# Antibody variants against molybdopterin synthase sulfur carrier subunit

The target is the molybdopterin synthase sulfur carrier subunit from Planctomycetia.

Target sequence: MTLTVLLFARAKELVQRDAVSVILPPSATVGDLRSRLAAEFPQLSSLLGVCVIAVNHDFADDSRGLLPSDEIAVIPPVSGG

Starting Fv, with heavy (H:) and light (L:) chains each numbered sequentially: VH: QVQLQESGPGLVKPSETLSLTCTVSGFSVTDYHLHWVRQAPGKGLEWLGVIIGGESTDYNTPFTSRLTISVDTSKNQFSLKLSSVTAADTAVYYCARTNSFAFDHWGQGTLVTVSS VL: EIVLTQSPDFQSVTPKEKVTITCRASQSVYELLHWYQQKPDQSPKLLIKHASELVSGIPSRFSGSGSGTDFTLTINSLEAEDAATYYCQQSLHKPRTFGQGTKLEIK

All structures and outcomes here are computed predictions, so real binding may differ.

## 1. L:Y30L

L:Y30L is predicted to destabilize the complex greatly relative to the starting design, our first baseline. In CDR-L1, L:Tyr30 lies against target Ile75 and Val78. Leucine may lack the reach to cover this hydrophobic patch, but the variant gives no reliable pose to inspect.

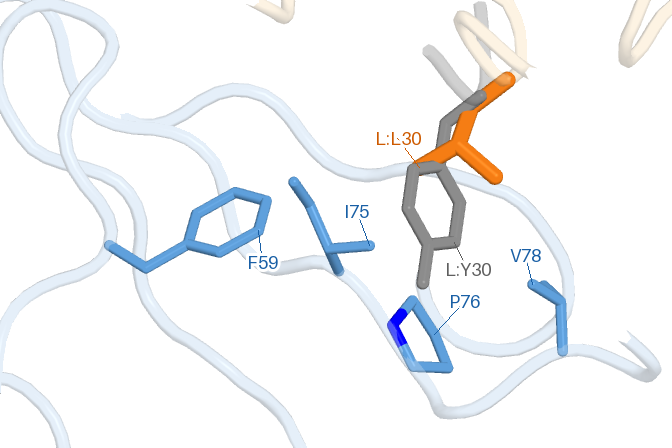
L:Y30L near target Ile75 and Val78, with the old side chain gray, the new one orange and target residues blue. Throughout, dashed lines are the polar contacts of just the one model drawn; the discussion ignores those that don't recur across predictions.

## 2. L:E31M/L:L92K

By the score, L:E31M/L:L92K is far inferior. It removes the salt bridge from L:Glu31 to target Lys12 and puts a charge where L:Leu92 meets target Phe59. Either could hurt, and the antibody can no longer be placed with confidence.

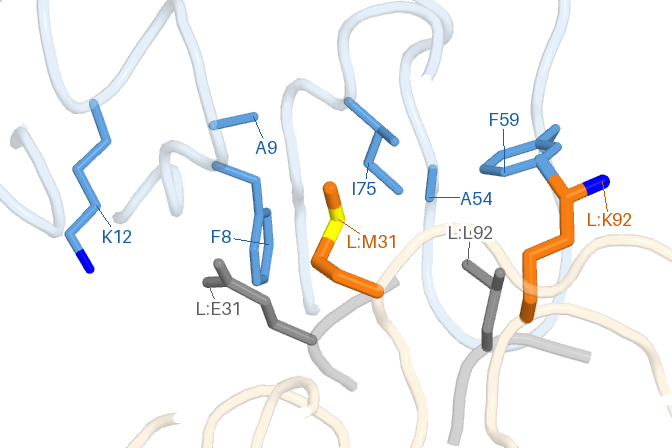
L:E31M/L:L92K near target Phe8, Lys12 and Phe59.

## 3. H:I52E

H:I52E is predicted to stabilize the complex and becomes the baseline. Both side chains at this CDR-H2 position rest against target Asn56. Glutamate may suit that polar neighbor better, though the contacts do not explain the gain: hydrogen bonds are actually lost elsewhere.

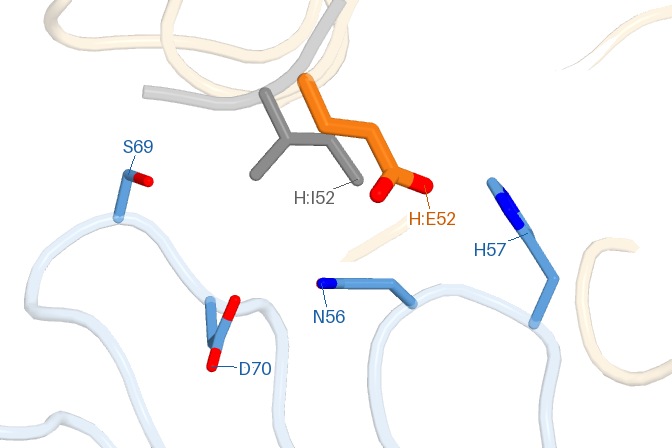
H:I52E beside target Asn56 and His57.

## 4. H:E52R/L:K94S

H:E52R/L:K94S scores as far inferior to the baseline. H:Arg52 adds a hydrogen bond to target His57, which L:Ser94 still touches, but L:His93 loses target Phe59. The charge reversal, the shortened CDR-L3 side chain or both could be responsible.

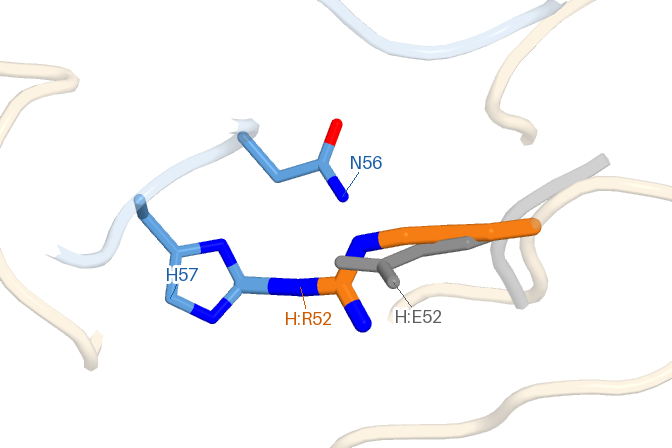
H:E52R beside target Asn56 and His57.

## 5. H:E52N/H:N99R

With H:E52N/H:N99R, predicted stability is essentially unchanged, so the baseline stays. H:Asn52 gives up the packing against target Asn56, while the backbone of H:Arg99 in CDR-H3 gains a hydrogen bond to target Glu71. The effects may cancel.

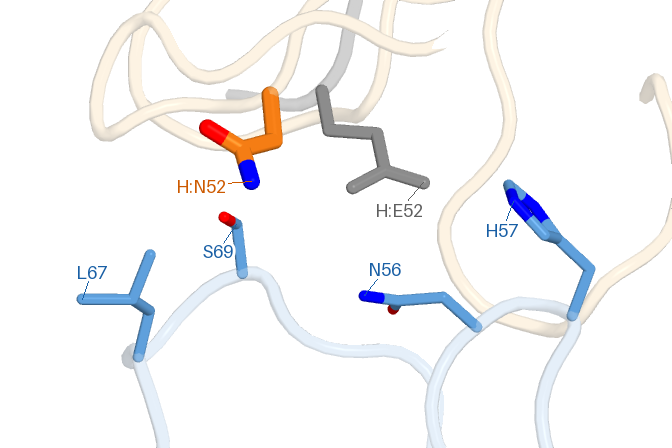
H:E52N near target Asn56 and Ser69.

## 6. H:H33Q/H:T98Y

Strong destabilization is predicted for H:H33Q/H:T98Y, which has no dependable pose. In the baseline, H:His33 hydrogen-bonds to target Asn56 and H:Thr98 to target Glu71. Tyrosine could crowd this polar cluster, but its effect cannot be separated from glutamine's.

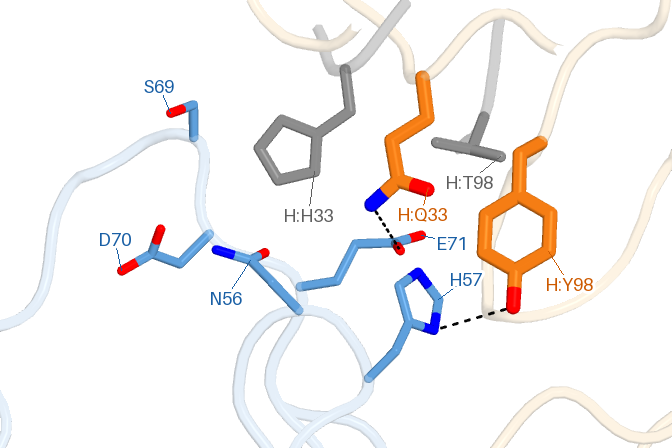
H:H33Q/H:T98Y near target Asn56 and Glu71.

## 7. L:H93W

L:H93W is inferior by the score. Tryptophan in CDR-L3 contacts target Phe59 just as histidine does. Hydrogen bonds appear elsewhere, but H:Asp58 also approaches target Asp58. That repulsion might contribute, though the contacts give no clear cause.

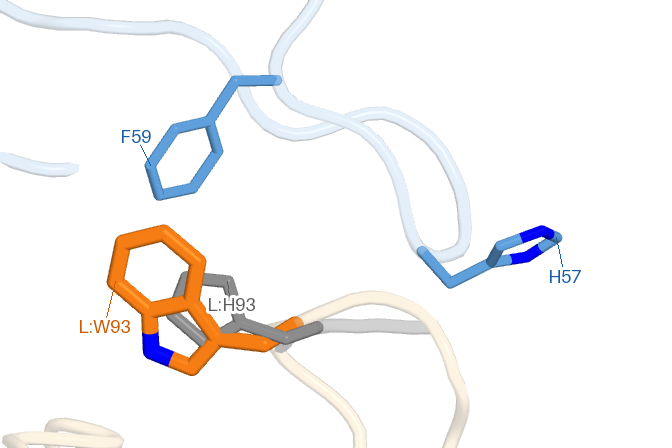
L:H93W beside target His57 and Phe59.

## 8. H:E52Y

H:E52Y is predicted to destabilize the complex severely. Tyrosine keeps the contact with target Asn56, so lost packing is not an obvious explanation. The site may prefer a negative charge or tolerate a bulky ring poorly.

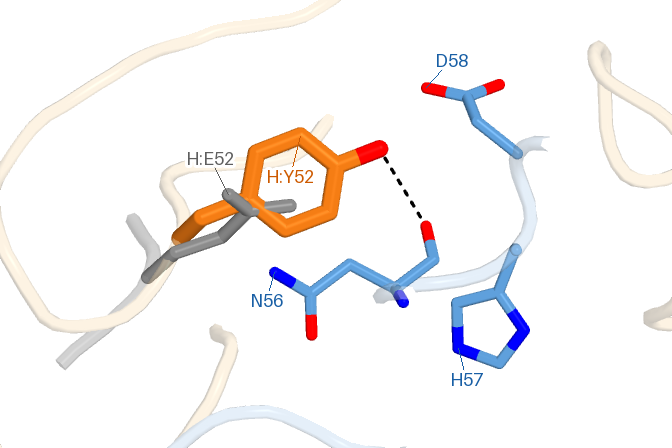
H:E52Y near target Asn56, His57 and Asp58.

## 9. H:E52N

On its own, H:E52N scores as inferior. The shorter, neutral asparagine only grazes target Asn56, so polarity alone seems insufficient. Comparison with variant 5 suggests that H:N99R offsets this loss there.

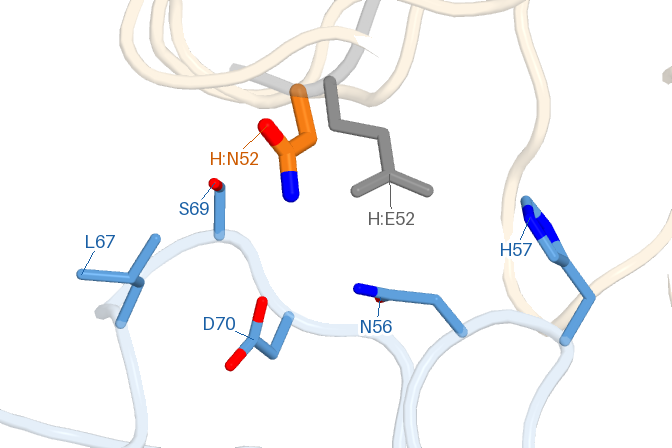
H:E52N near target Asn56, Ser69 and Asp70.

## 10. H:E52I/L:L32I

A less stable complex is predicted for H:E52I/L:L32I. H:Ile52 makes only marginal contact with target Asn56 and Ser69, while L:Ile32 retains leucine's contact with target Phe8. Undoing variant 3 could account for the drop, leaving the effect of L:L32I uncertain.

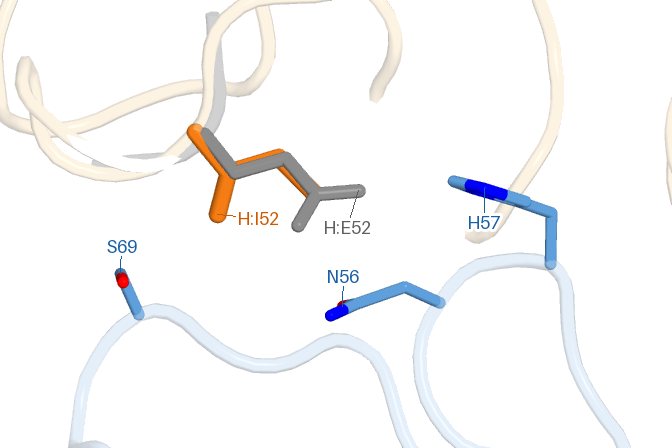
H:E52I near target Asn56 and Ser69.

## 11. H:H33N/L:L92I

H:H33N/L:L92I is far superior by the score, and both changes join H:I52E in the baseline. In CDR-H1, H:Asn33 keeps histidine's hydrogen bond to target Asn56 and trades ring packing for another to target Glu71. L:Ile92 stays against target Phe59, and the H:Gly53 backbone gains a bond to target Ser69.

A compact amide, able to donate and accept hydrogen bonds, plausibly fits this polar cluster well. However, neither change is tested alone, so the credit belongs to the pair.

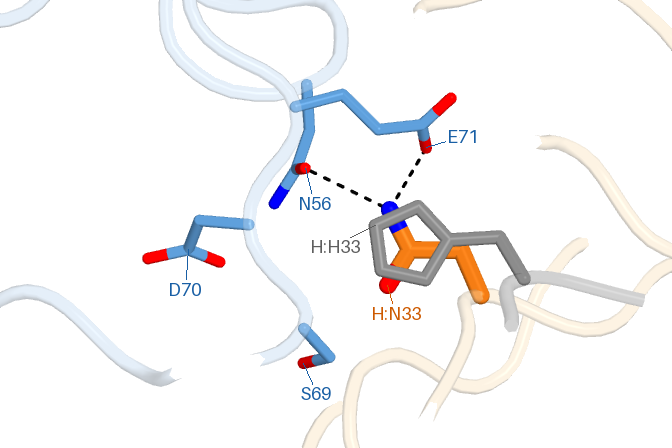
H:H33N near target Asn56, Ser69 and Glu71.

## 12. H:S100W

H:S100W is predicted to destabilize the complex. In CDR-H3, H:Ser100 touches target Leu6, and tryptophan extends to target Thr4 and Ala19 as well. The broader contact does not help, perhaps because the large ring is awkward to accommodate.

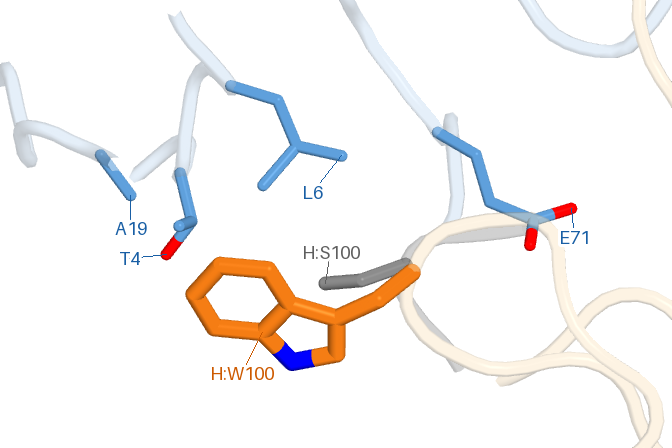
H:S100W near target Thr4, Leu6 and Ala19.

## 13. L:E31L/L:R96H

The score rates L:E31L/L:R96H inferior. L:Leu31 still meets target Phe8 but cannot form glutamate's salt bridge to target Lys12. L:His96 settles against target His57, which arginine only brushes, while H:Trp47 loses that residue. The missing salt bridge is a plausible but unisolated cause.

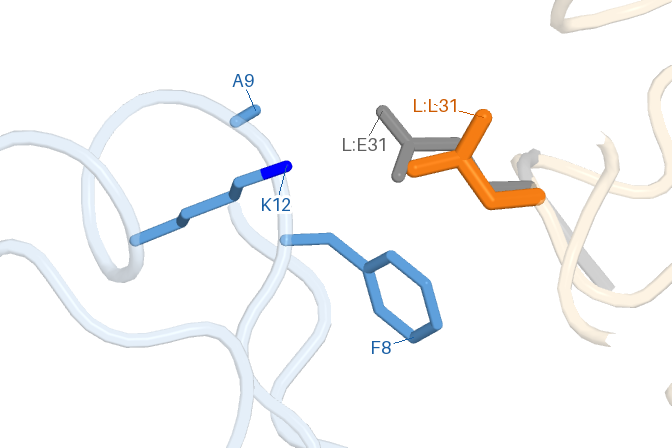
L:E31L near target Phe8 and Lys12.

## 14. L:S91G/L:R96L

L:S91G/L:R96L is predicted to stabilize the complex, and both changes enter the baseline. The old CDR-L3 residues hardly engage the target at this stage. Now the L:Gly91 backbone hydrogen-bonds to target His57, and L:Leu96 lies against the same residue. The backbones of H:Asn99 and H:Ser100 also gain bonds to target Glu71, although CDR-H2 loses bonds to target Asn56 and Ser69.

Together, the smaller side chains may let both CDR3 loops sit closer to the target.

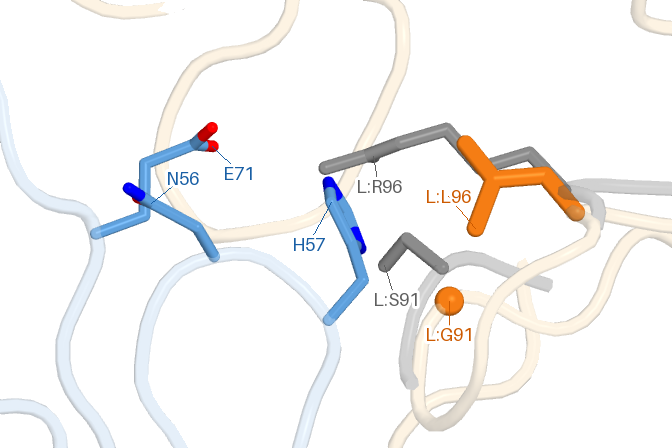
L:S91G/L:R96L near target Asn56, His57 and Glu71.

## 15. H:F101H

By the score, H:F101H is far inferior. H:Phe101 in CDR-H3 contacts target Leu6, Ala54, His57, Glu71, Ile72 and Ala73. Histidine keeps only target His57 and Glu71, adding hydrogen bonds to both. These apparently cannot replace the hydrophobic packing.

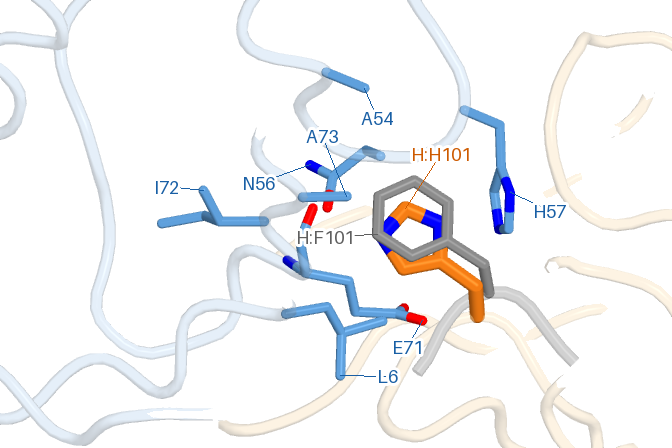
H:F101H among target Leu6, Ala54, His57, Glu71 and Ala73.

## 16. L:H50A/L:K94I

A large loss of stability is predicted for L:H50A/L:K94I. In CDR-L2, L:His50 covers target Leu6 and Phe8, whereas alanine scarcely reaches the latter. L:Ile94 still touches target His57 but loses lysine's salt bridge to target Asp58 and its hydrogen bonds to the target backbone. Either set of losses could matter.

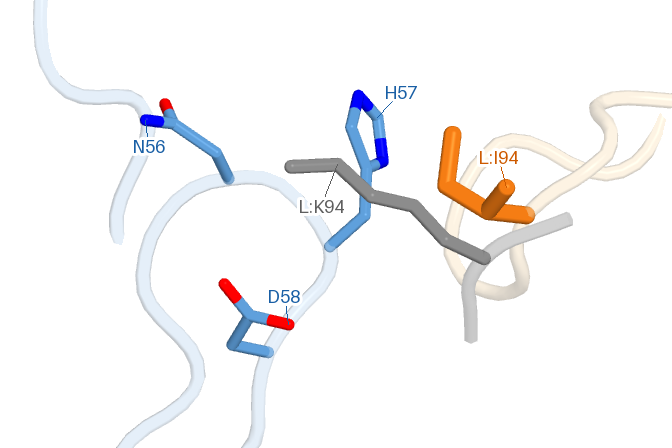
L:K94I beside target Asn56, His57 and Asp58.

## 17. H:F101G/L:L32F

H:F101G/L:L32F scores as far inferior and yields no trustworthy pose. Glycine removes the ring that variant 15 suggests is important, while L:Phe32 adds bulk where leucine meets target Phe8. Their separate costs are unknown.

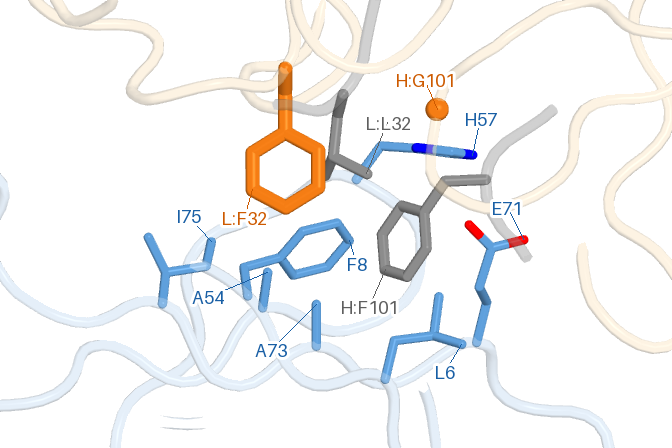
H:F101G/L:L32F near target Leu6, Phe8 and Ala73.

## 18. L:G91Q

L:G91Q is predicted to destabilize the complex sharply. Glutamine touches target His57 but loses glycine's backbone hydrogen bond to it, and L:His50 loses target Leu6. There is probably little room for a long side chain here.

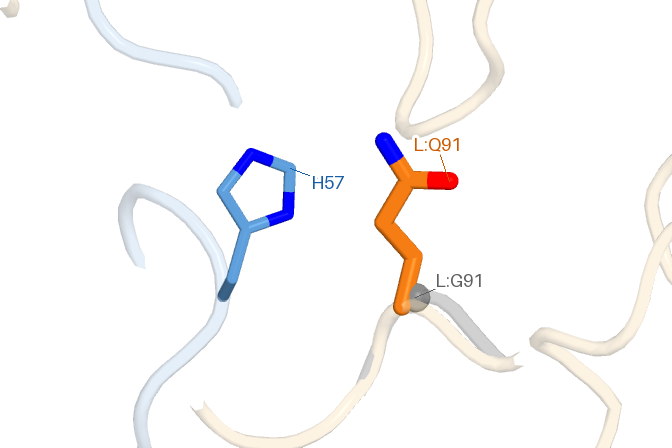
L:G91Q beside target His57.

## The best design and what the target wants

Variant 14 is the best overall, with a confidently predicted interface and a score far superior to the start. It carries H:H33N/H:I52E/L:S91G/L:L92I/L:R96L.

Final sequence: VH: QVQLQESGPGLVKPSETLSLTCTVSGFSVTDYNLHWVRQAPGKGLEWLGVIEGGESTDYNTPFTSRLTISVDTSKNQFSLKLSSVTAADTAVYYCARTNSFAFDHWGQGTLVTVSS VL: EIVLTQSPDFQSVTPKEKVTITCRASQSVYELLHWYQQKPDQSPKLLIKHASELVSGIPSRFSGSGSGTDFTLTINSLEAEDAATYYCQQGIHKPLTFGQGTKLEIK

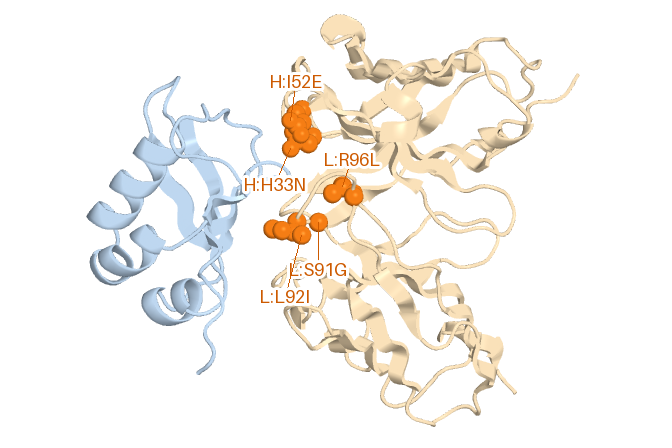
The final complex, with the target pale blue, the binder pale orange and side chains that differ from the start as orange spheres.

The predictions favor aromatic anchors on the target's hydrophobic patches: H:Phe101 against Leu6, Ala54, Ile72 and Ala73, and L:Tyr30 against Phe59, Ile75 and Val78. Single changes support both. Around them, L:Leu32 and L:His50 cover target Phe8, while L:Ile92 and L:His93 cover target Phe59.

At the polar sites, they favor H:Glu52 beside target Asn56, with compact hydrogen-bonding residues, H:Asn33 and H:Thr98, facing target Glu71. Target His57 appears best served by tiny L:Gly91 together with nonpolar L:Leu96. Salt bridges from L:Glu31 to target Lys12 and from L:Lys94 to target Asp58 also look worth keeping. Apart from H:Glu52 and L:Gly91, these preferences rest on paired changes.

The predictions disfavor shrinking the anchors, making H:Phe101 polar, or adding bulk at H:Glu52, H:Ser100, L:Gly91 or L:His93, even when doing so creates new contacts.